The target is a putative ABC transporter from Magnetofaba australis.

Target sequence: MRNLSAHAEYGNGALFQGVSFELNPGESLAITAPEGGGKSHLLRLLAGLETPSAGEILLDGRPIASIAEPIRARRLGVVFSQPWEQFIAHDPWREVAMGVLAQGVESEALKQRVTQALQQTPLPQSLWRAPLERLSHGQAYWVMFAAALAMQPALLLLDEPGALLSETGEAHLVDLLHAQPQMARIVFTSRAARAQRMAAKHLSLGEGLGETNVK

Starting nanobody (the binder), numbered sequentially along the chain: QVQLQESGGGLVQAGGSLTLSCAVSGLTLDYYIFGWFRQAPGKEREFVAAISWLLGNAYYTDSVKGRFTISRDNAKNTVFLQMNSLKPEDTAVYYCAARSIFFGRGASKPENYQYWGQGTQVTVSS

Predicted starting complex, target first:
Amino acid sequence: MRNLSAHAEYGNGALFQGVSFELNPGESLAITAPEGGGKSHLLRLLAGLETPSAGEILLDGRPIASIAEPIRARRLGVVFSQPWEQFIAHDPWREVAMGVLAQGVESEALKQRVTQALQQTPLPQSLWRAPLERLSHGQAYWVMFAAALAMQPALLLLDEPGALLSETGEAHLVDLLHAQPQMARIVFTSRAARAQRMAAKHLSLGEGLGETNVK
Amino acid sequence: QVQLQESGGGLVQAGGSLTLSCAVSGLTLDYYIFGWFRQAPGKEREFVAAISWLLGNAYYTDSVKGRFTISRDNAKNTVFLQMNSLKPEDTAVYYCAARSIFFGRGASKPENYQYWGQGTQVTVSS
Repeated sequence: MRNLSAHAEYGNGALFQGVSFELNPGESLAITAPEGGGKSHLLRLLAGLETPSAGEILLDGRPIASIAEPIRARRLGVVFSQPWEQFIAHDPWREVAMGVLAQGVESEALKQRVTQALQQTPLPQSLWRAPLERLSHGQAYWVMFAAALAMQPALLLLDEPGALLSETGEAHLVDLLHAQPQMARIVFTSRAARAQRMAAKHLSLGEGLGETNVK
Repeated sequence: QVQLQESGGGLVQAGGSLTLSCAVSGLTLDYYIFGWFRQAPGKEREFVAAISWLLGNAYYTDSVKGRFTISRDNAKNTVFLQMNSLKPEDTAVYYCAARSIFFGRGASKPENYQYWGQGTQVTVSS
């Protein structure tokens, strides 16, 4: 069964665009477009935050608009480009724990999930309880990424992943993504080199309707 | 259907106290962060305080820290803003807002909040 099936048209003022693709479990896709080329709109559409003008988007075979948000969040995660816009808790550990707790995971299972997610990142354990405002932009990005990983989604949408990281940090991110063979991912980026490193399949948002470039 | 209904606004003298309430319906509250925002005439809507329903973690803008307390009551599905030591500068329309913890979890940006109340006026006289 496909994780995501998107055969939809959507508009943004005077610009009208279409997408058509399927994503199977464990597959990776990069969606490229220039700045302002509709990546953010498409991301919100695929996350179920907006409704297409025509067609539909299916998550696990169901119209994504029909899936209640708590159920959708068990299957689909989003990592935005700006970590500060996502943080609610005081420190990394609590920030990572919050979504897992919302899934009803408690006690030792919670500790294990949170610890495992943070341990996959280069964020030093000494910072796990430090105030989030002390973190560098790259360290804050890792907290945001760990929070998404801890929820164990089947599909992860990533907006300009690694843009806040050093060259070494981005290399670690690429390795981490490749180490997730059961998690499908969609990478949204304006950078062709990033797309090549982070996904096997590629789709370019063209200027105008319906244009796609699958690998 | 999601509804956020503010109440408790009014006129109060400087140094006084006021409690705002926001009754929430149509949401599974554990999945949301609730915020209070305010807008004075001629100014942009600004962040005041937020609380994660599930964890109870609270965050405040600097100008209200120590004076305002955000809280929630699970039994009443209600978010509160206790405002003490009120100043004329606190005069504004106060809005309750909600956003999902699963997408865009930052507390302070009004554009990240999905649901809004109609607002309640707080006026602090000198």

All structures and outcomes below are computational predictions for the binding interface, and none was measured.

## Design 1

Tyr31Asp, in CDR1 of the starting binder, was predicted to be damaging. The tyrosine had packed against Pro70 and Ala102 in the target's helices, whereas the variant could not be docked with confidence. A short, charged side chain is probably a poor substitute for an aromatic ring on this nonpolar surface.

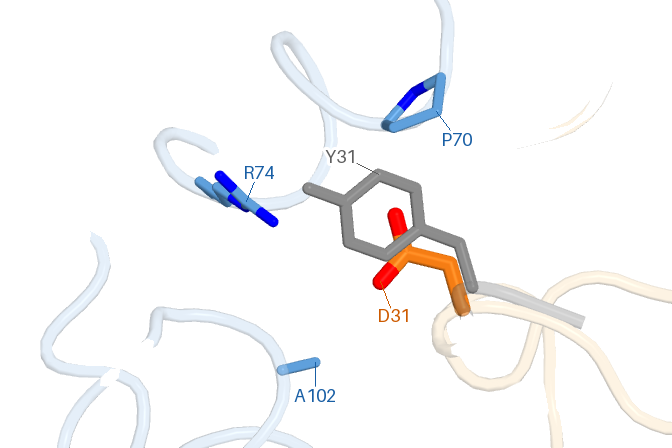
Tyr31Asp near target Pro70, Arg74 and Ala102, with the old side chain in gray, the new one in orange and target residues in blue. In every panel, a dashed line is a polar contact in that particular model; some don't hold up in repeat predictions, and the text doesn't count them.

## Design 2

Gly106Arg, in CDR3, was also predicted to be damaging. The glycine had only grazed the target stretch from Trp84 to Phe87, and with arginine no reliable binding geometry emerged. Despite the acidic target Glu85 nearby, the site may lack room for a long side chain or depend on the backbone freedom of glycine.

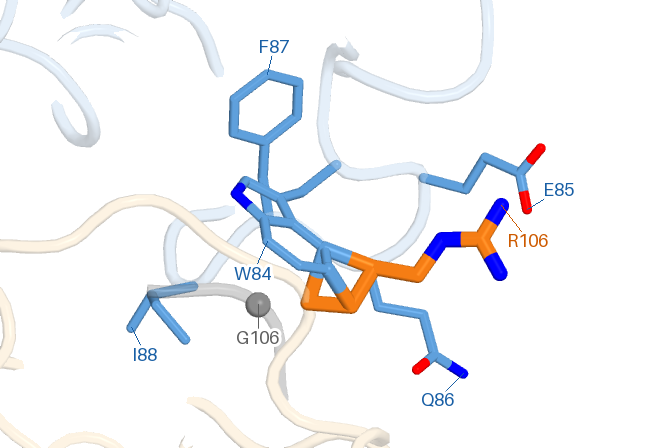
Gly106Arg beside target Trp84, Glu85, Gln86, Phe87 and Ile88.

## Design 3

The CDR3 changes Phe102Leu/Phe103His/Gly104Asp were predicted to be severely damaging. Binder Phe102 had rested on target Ala73 and Met151, and binder Phe103 on target Leu49, Glu69, Leu76, Val78 and Phe80. Binder Gly104 had brushed target Phe80 and Gln86. The variant's placement was uncertain. Introducing a charge in place of glycine beside this largely hydrophobic patch may have been costly, but the three effects could not be separated.

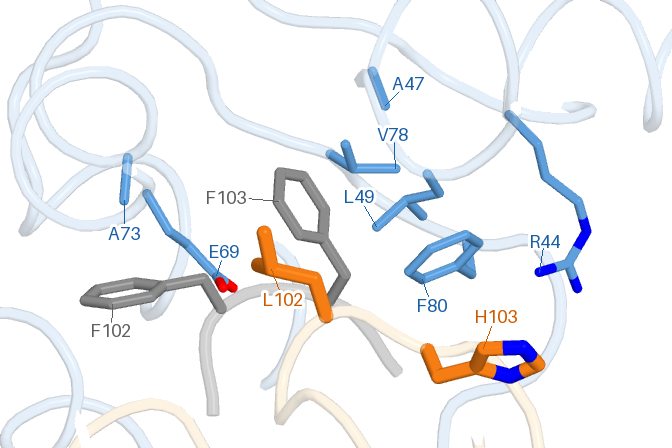
Phe102Leu and Phe103His, with target residues including Leu49, Glu69, Ala73, Val78 and Phe80.

## Design 4

Arg99Val, in CDR3, was predicted to be tolerated, with no real gain or loss. Neither side chain made a consistent contact with the target, which probably explains why removing the charge mattered so little. The starting binder remained the best design so far.

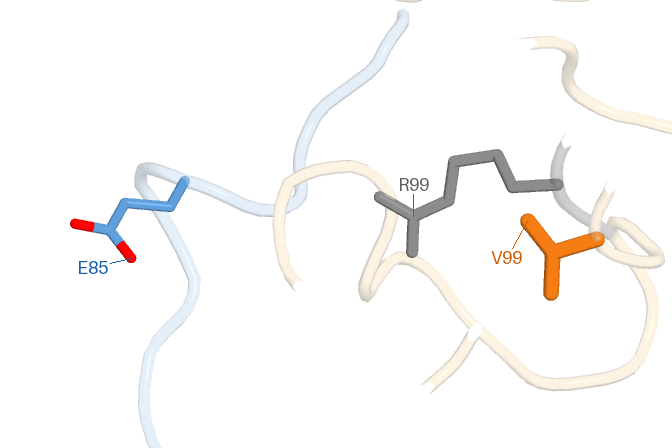
Arg99Val, shown with target Glu85.

## Design 5

For Leu55Arg, in CDR2, the predicted effect was severely damaging. The leucine had packed against Met98 on a target helix, and the arginine variant had no dependable pose. The change probably sacrificed a hydrophobic contact while bringing a positive charge close to target Arg94.

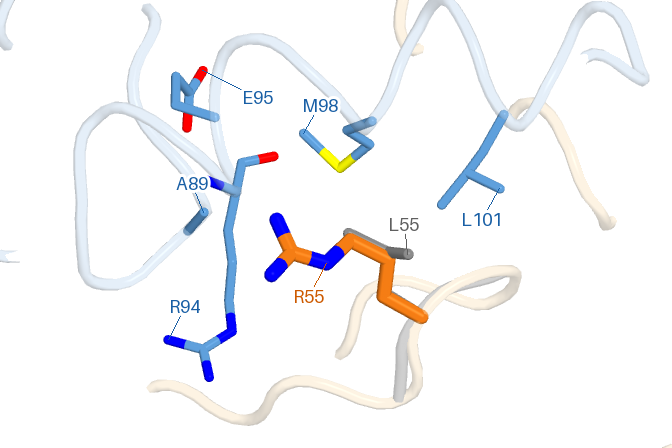
Leu55Arg laid onto the earlier design's pose, with target Ala89, Arg94, Glu95, Met98 and Leu101.

## Design 6

Tyr31Ser/Leu55Thr, spanning CDR1 and CDR2, was predicted to be damaging. Small hydroxyl-bearing residues replaced the ring that covered target Pro70 and Ala102 and the leucine that met target Met98, and the complex could no longer be modelled confidently. Lost nonpolar packing is a plausible cause, although the share of each change is unknown.

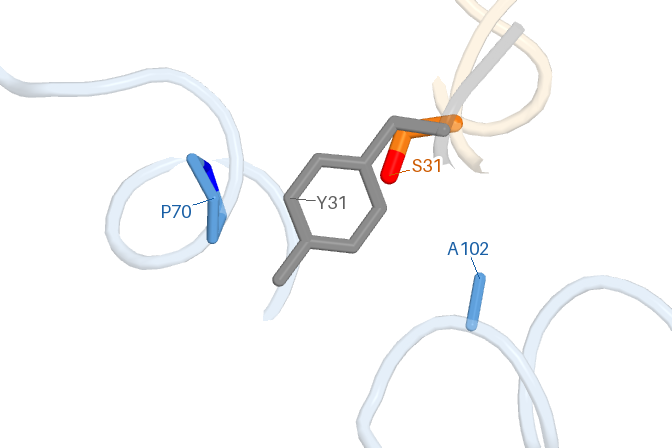
Tyr31Ser near target Pro70 and Ala102.

## Design 7

Leu54Ile, in CDR2, was predicted to be strongly advantageous. Leucine had packed only on target Ala102, whereas isoleucine also reached Met98 and Leu101 of the same helix. CDR1 gained contacts too: binder Thr28 with target Pro70, binder Asp30 with target Ala102, and binder Tyr31 with target Glu69. Because the two side chains are isomers, the benefit probably came from shape, with branching nearer the backbone seating both loops more closely. This became the best design so far.

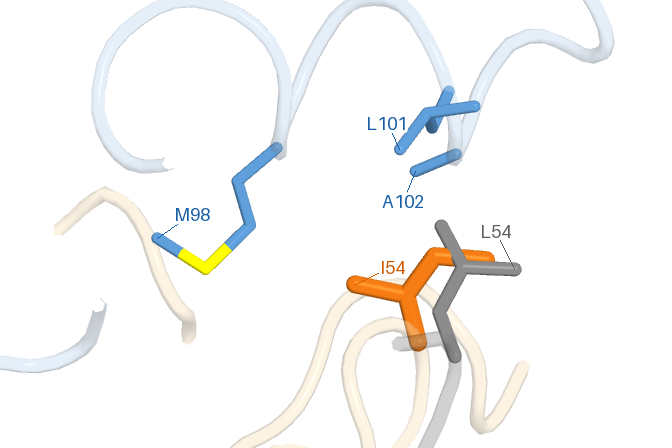
Leu54Ile against target Met98, Leu101 and Ala102.

## Design 8

Adding Ala107Pro in CDR3 was predicted to be tolerated and essentially neutral. Alanine had lightly touched Gln86 and Ile88 in a target loop, and proline made similarly marginal contact with target Phe87 and Ile88. CDR3 apparently accommodated the more rigid residue without profiting from it, and the change was not carried forward.

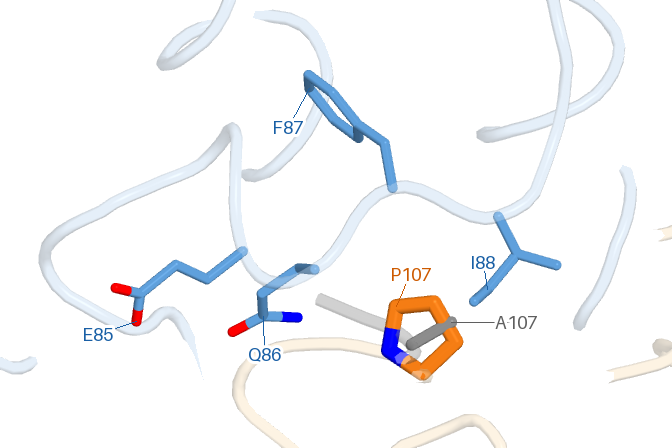
Ala107Pro beside target Glu85, Gln86, Phe87 and Ile88.

## Design 9

Asp30Gly/Asn57Asp was predicted to be advantageous relative to design 7. In CDR2, Asn57 had hydrogen-bonded to the backbone of target Ile88. The aspartate instead bonded to the backbone of target His90, packed on target Ala89 and His90, and formed a salt bridge with target Arg94, against which binder Leu55 now also packed. In CDR1, Gly30 kept only a trace of the former contact with target Ala102. The new charge pair is a plausible source of the gain, but neither change was tested alone. Both were retained in the new best design so far.

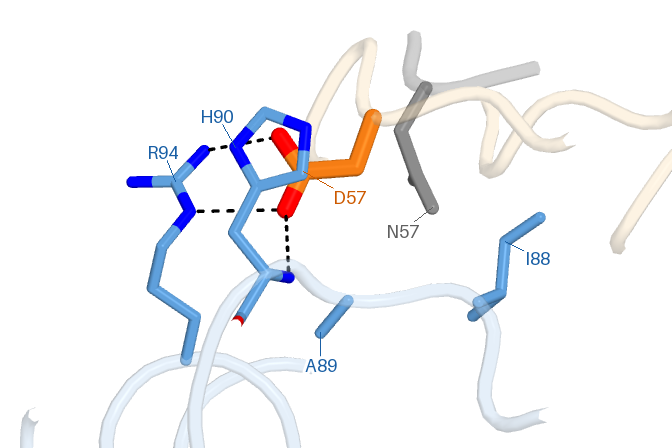
Asn57Asp with target Ile88, Ala89, His90 and Arg94.

## Design 10

The CDR3 changes Phe102Ser/Phe103Ser/Ala107Pro were predicted to be advantageous. In design 9, the phenylalanines had packed more narrowly than at the start, binder Phe102 on target Ala73 and binder Phe103 on target Leu49. The serines preserved those contacts, and Ser102 added a hydrogen bond to target Glu69. Binder Arg105 exchanged packing on target Glu95 for a hydrogen bond to its backbone, while Pro107 only skimmed the target loop.

The rings therefore appeared dispensable in this setting. Since proline had been neutral in design 8, the serines were the likelier contributors, though they were not isolated. All three changes were carried forward into the best design so far.

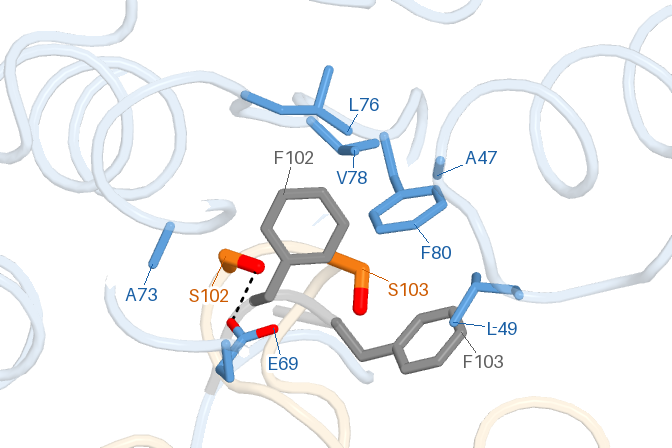
Phe102Ser and Phe103Ser, with target residues including Leu49, Glu69, Ala73 and Phe80.

## Design 11

Ile33Ala/Ile51Val, in CDR1 and CDR2, was predicted to be damaging compared with design 10. Binder Ala33 still packed on target Ile88, but Val51 lost the faint contact that isoleucine had made with it. Binder Ala58 and Tyr59 gained interactions along target Ile88 to His90, while binder Arg105 lost its salt bridge and hydrogen bond to target Glu95. The smaller side chains may have shifted the binder toward the target loop at the expense of CDR3.

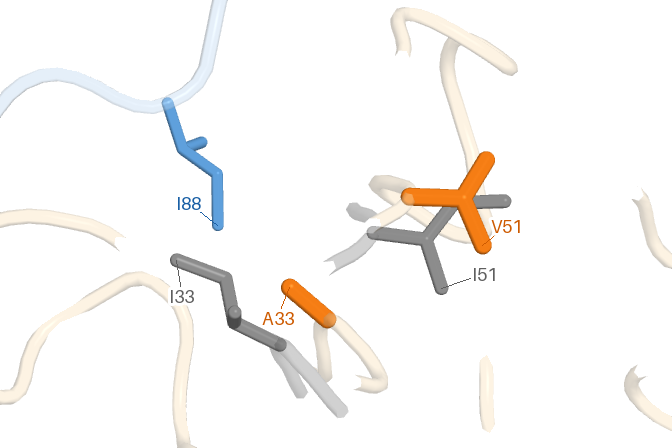
Ile33Ala and Ile51Val near target Ile88.

## Design 12

Gly30Pro/Ala58Leu/Lys109Arg was predicted to be severely damaging. In CDR1, Pro30 packed on target Ala102. In CDR2, Leu58 grazed target His90 but no longer Ile88, and in CDR3, Arg109 preserved the salt bridge to target Glu85. Binder Tyr59 and Gly106 gained hydrogen bonds to the target loop's backbone. However, CDR2 lost packing between binder Ser52 and target Ile88, binder Ile54 and target Met98, and binder Asp57 and target Ala89. This loosening may have mattered, although the contacts did not fully explain so large a decline.

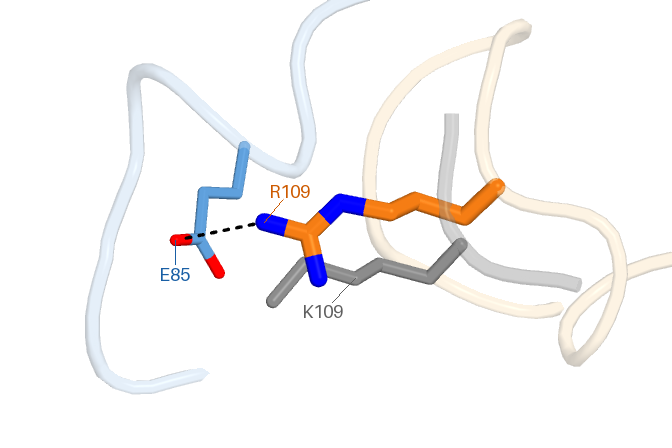
Lys109Arg with target Glu85.

## Design 13

Ile54Trp/Leu55Asp/Ile101Leu, in CDR2 and CDR3, was likewise predicted to be severely damaging. All three original side chains had converged on target Met98. Binder Ile54 had also covered target Leu101 and Ala102, and binder Leu55 had packed on target Ala89 and Arg94, hydrogen-bonding to the latter through its own backbone. No trustworthy pose was obtained for the variant. Added bulk, a new charge and altered branching could each have disturbed this hydrophobic cluster.

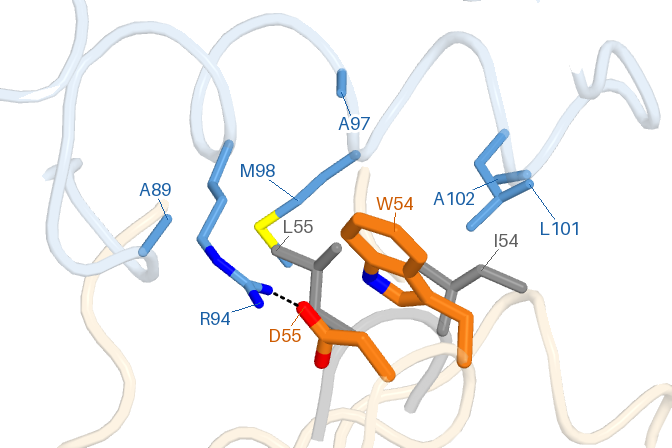
Ile54Trp and Leu55Asp, with target residues including Arg94, Met98, Leu101 and Ala102.

## Design 14

The conservative pair Tyr31Phe/Ile101Val, in CDR1 and CDR3, was predicted to be damaging. Binder Phe31 retained packing on target Pro70, Ala73, Ala102 and Gln103 but lost target Glu69, and binder Val101 still met target Met98. Elsewhere, binder Arg105 lost its bonds to target Glu95, and binder Lys109 its salt bridge to target Glu85. The tyrosine hydroxyl, the longer isoleucine or both may help hold CDR3 in register.

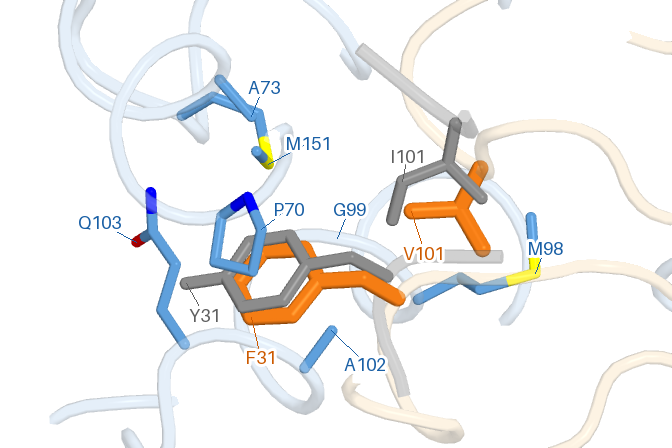
Tyr31Phe and Ile101Val, with target residues including Pro70, Ala73, Met98, Ala102 and Gln103.

## Design 15

With Tyr31Gly/Asp57Thr, a severely damaging effect was predicted. Glycine removed the CDR1 ring that had spanned target Glu69, Pro70, Ala73, Ala102 and Gln103. Threonine removed the CDR2 carboxylate that had engaged target Arg94 and the backbone of target His90. The binder's position became uncertain, consistent with weakening two separate anchors at once.

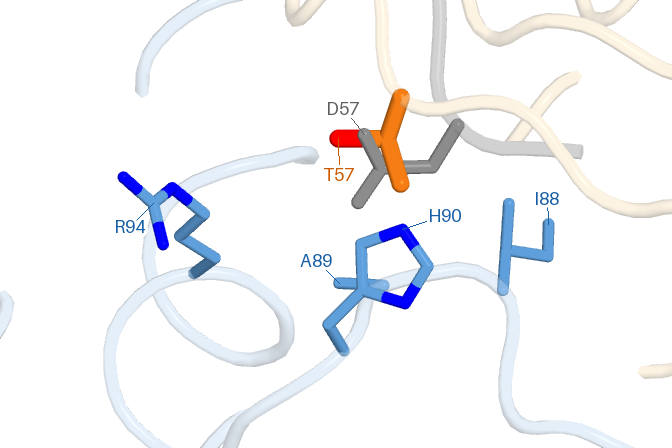
Asp57Thr near target Ile88, Ala89, His90 and Arg94.

## Design 16

Gly106Lys, in CDR3, was predicted to be damaging. Glycine had brushed target Glu85 to Phe87, and lysine made only slight contact with target Trp84 and Glu85. Meanwhile, binder Lys109 lost its salt bridge to target Glu85, binder Arg105 its hydrogen bond to the backbone of target Glu95, and binder Tyr31 its packing on target Gln103. Together with design 2, this suggested that a long, basic side chain here disrupts neighbouring interactions.

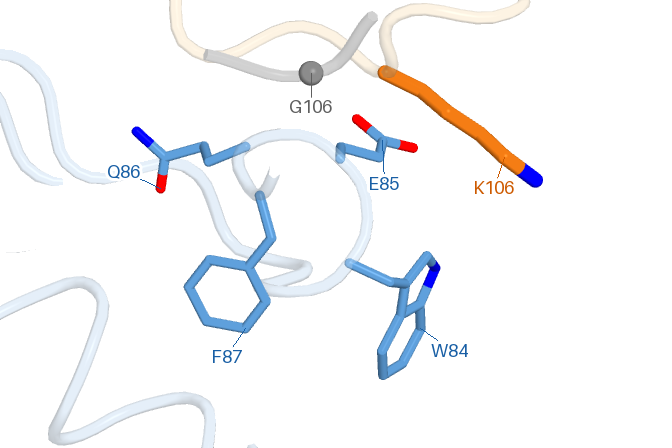
Gly106Lys beside target Trp84, Glu85, Gln86 and Phe87.

## Final design and interface preferences

Design 10, carrying Asp30Gly/Leu54Ile/Asn57Asp/Phe102Ser/Phe103Ser/Ala107Pro, was the best overall. It was predicted to be strongly advantageous over the starting binder, and its interface was modelled with confidence.

Final sequence: QVQLQESGGGLVQAGGSLTLSCAVSGLTLGYYIFGWFRQAPGKEREFVAAISWILGDAYYTDSVKGRFTISRDNAKNTVFLQMNSLKPEDTAVYYCAARSISSGRGPSKPENYQYWGQGTQVTVSS

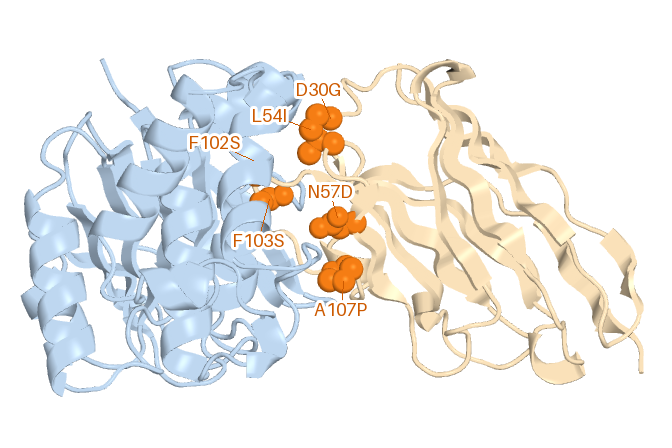
The final complex, with the target in pale blue, the binder in pale orange and side chains that differ from the start as orange spheres.

The predictions favored a closely fitted aliphatic cluster of binder Ile54, Leu55 and Ile101 around target Met98, with isoleucine at position 54 giving the clearest single gain. They also favored binder Tyr31 lying across target Pro70 and Ala102, and binder Ile33 on target Ile88. Around this core, the preferred design paired charges: binder Asp57 with target Arg94, binder Arg105 with target Glu95, and binder Lys109 with target Glu85. Small polar residues suited binder positions 100 and 102, where serines hydrogen-bonded to target Glu69, and serine sufficed at binder position 103.

The predictions argued against charged or small polar residues at binder positions 31 and 55, and against long, basic replacements for binder Gly106. Trimming binder Ile33 or Ile101 and replacing binder Gly104 also looked risky, although these were tested only alongside other changes. New contacts were not favored when they came at the cost of CDR2 packing or the CDR3 salt bridges.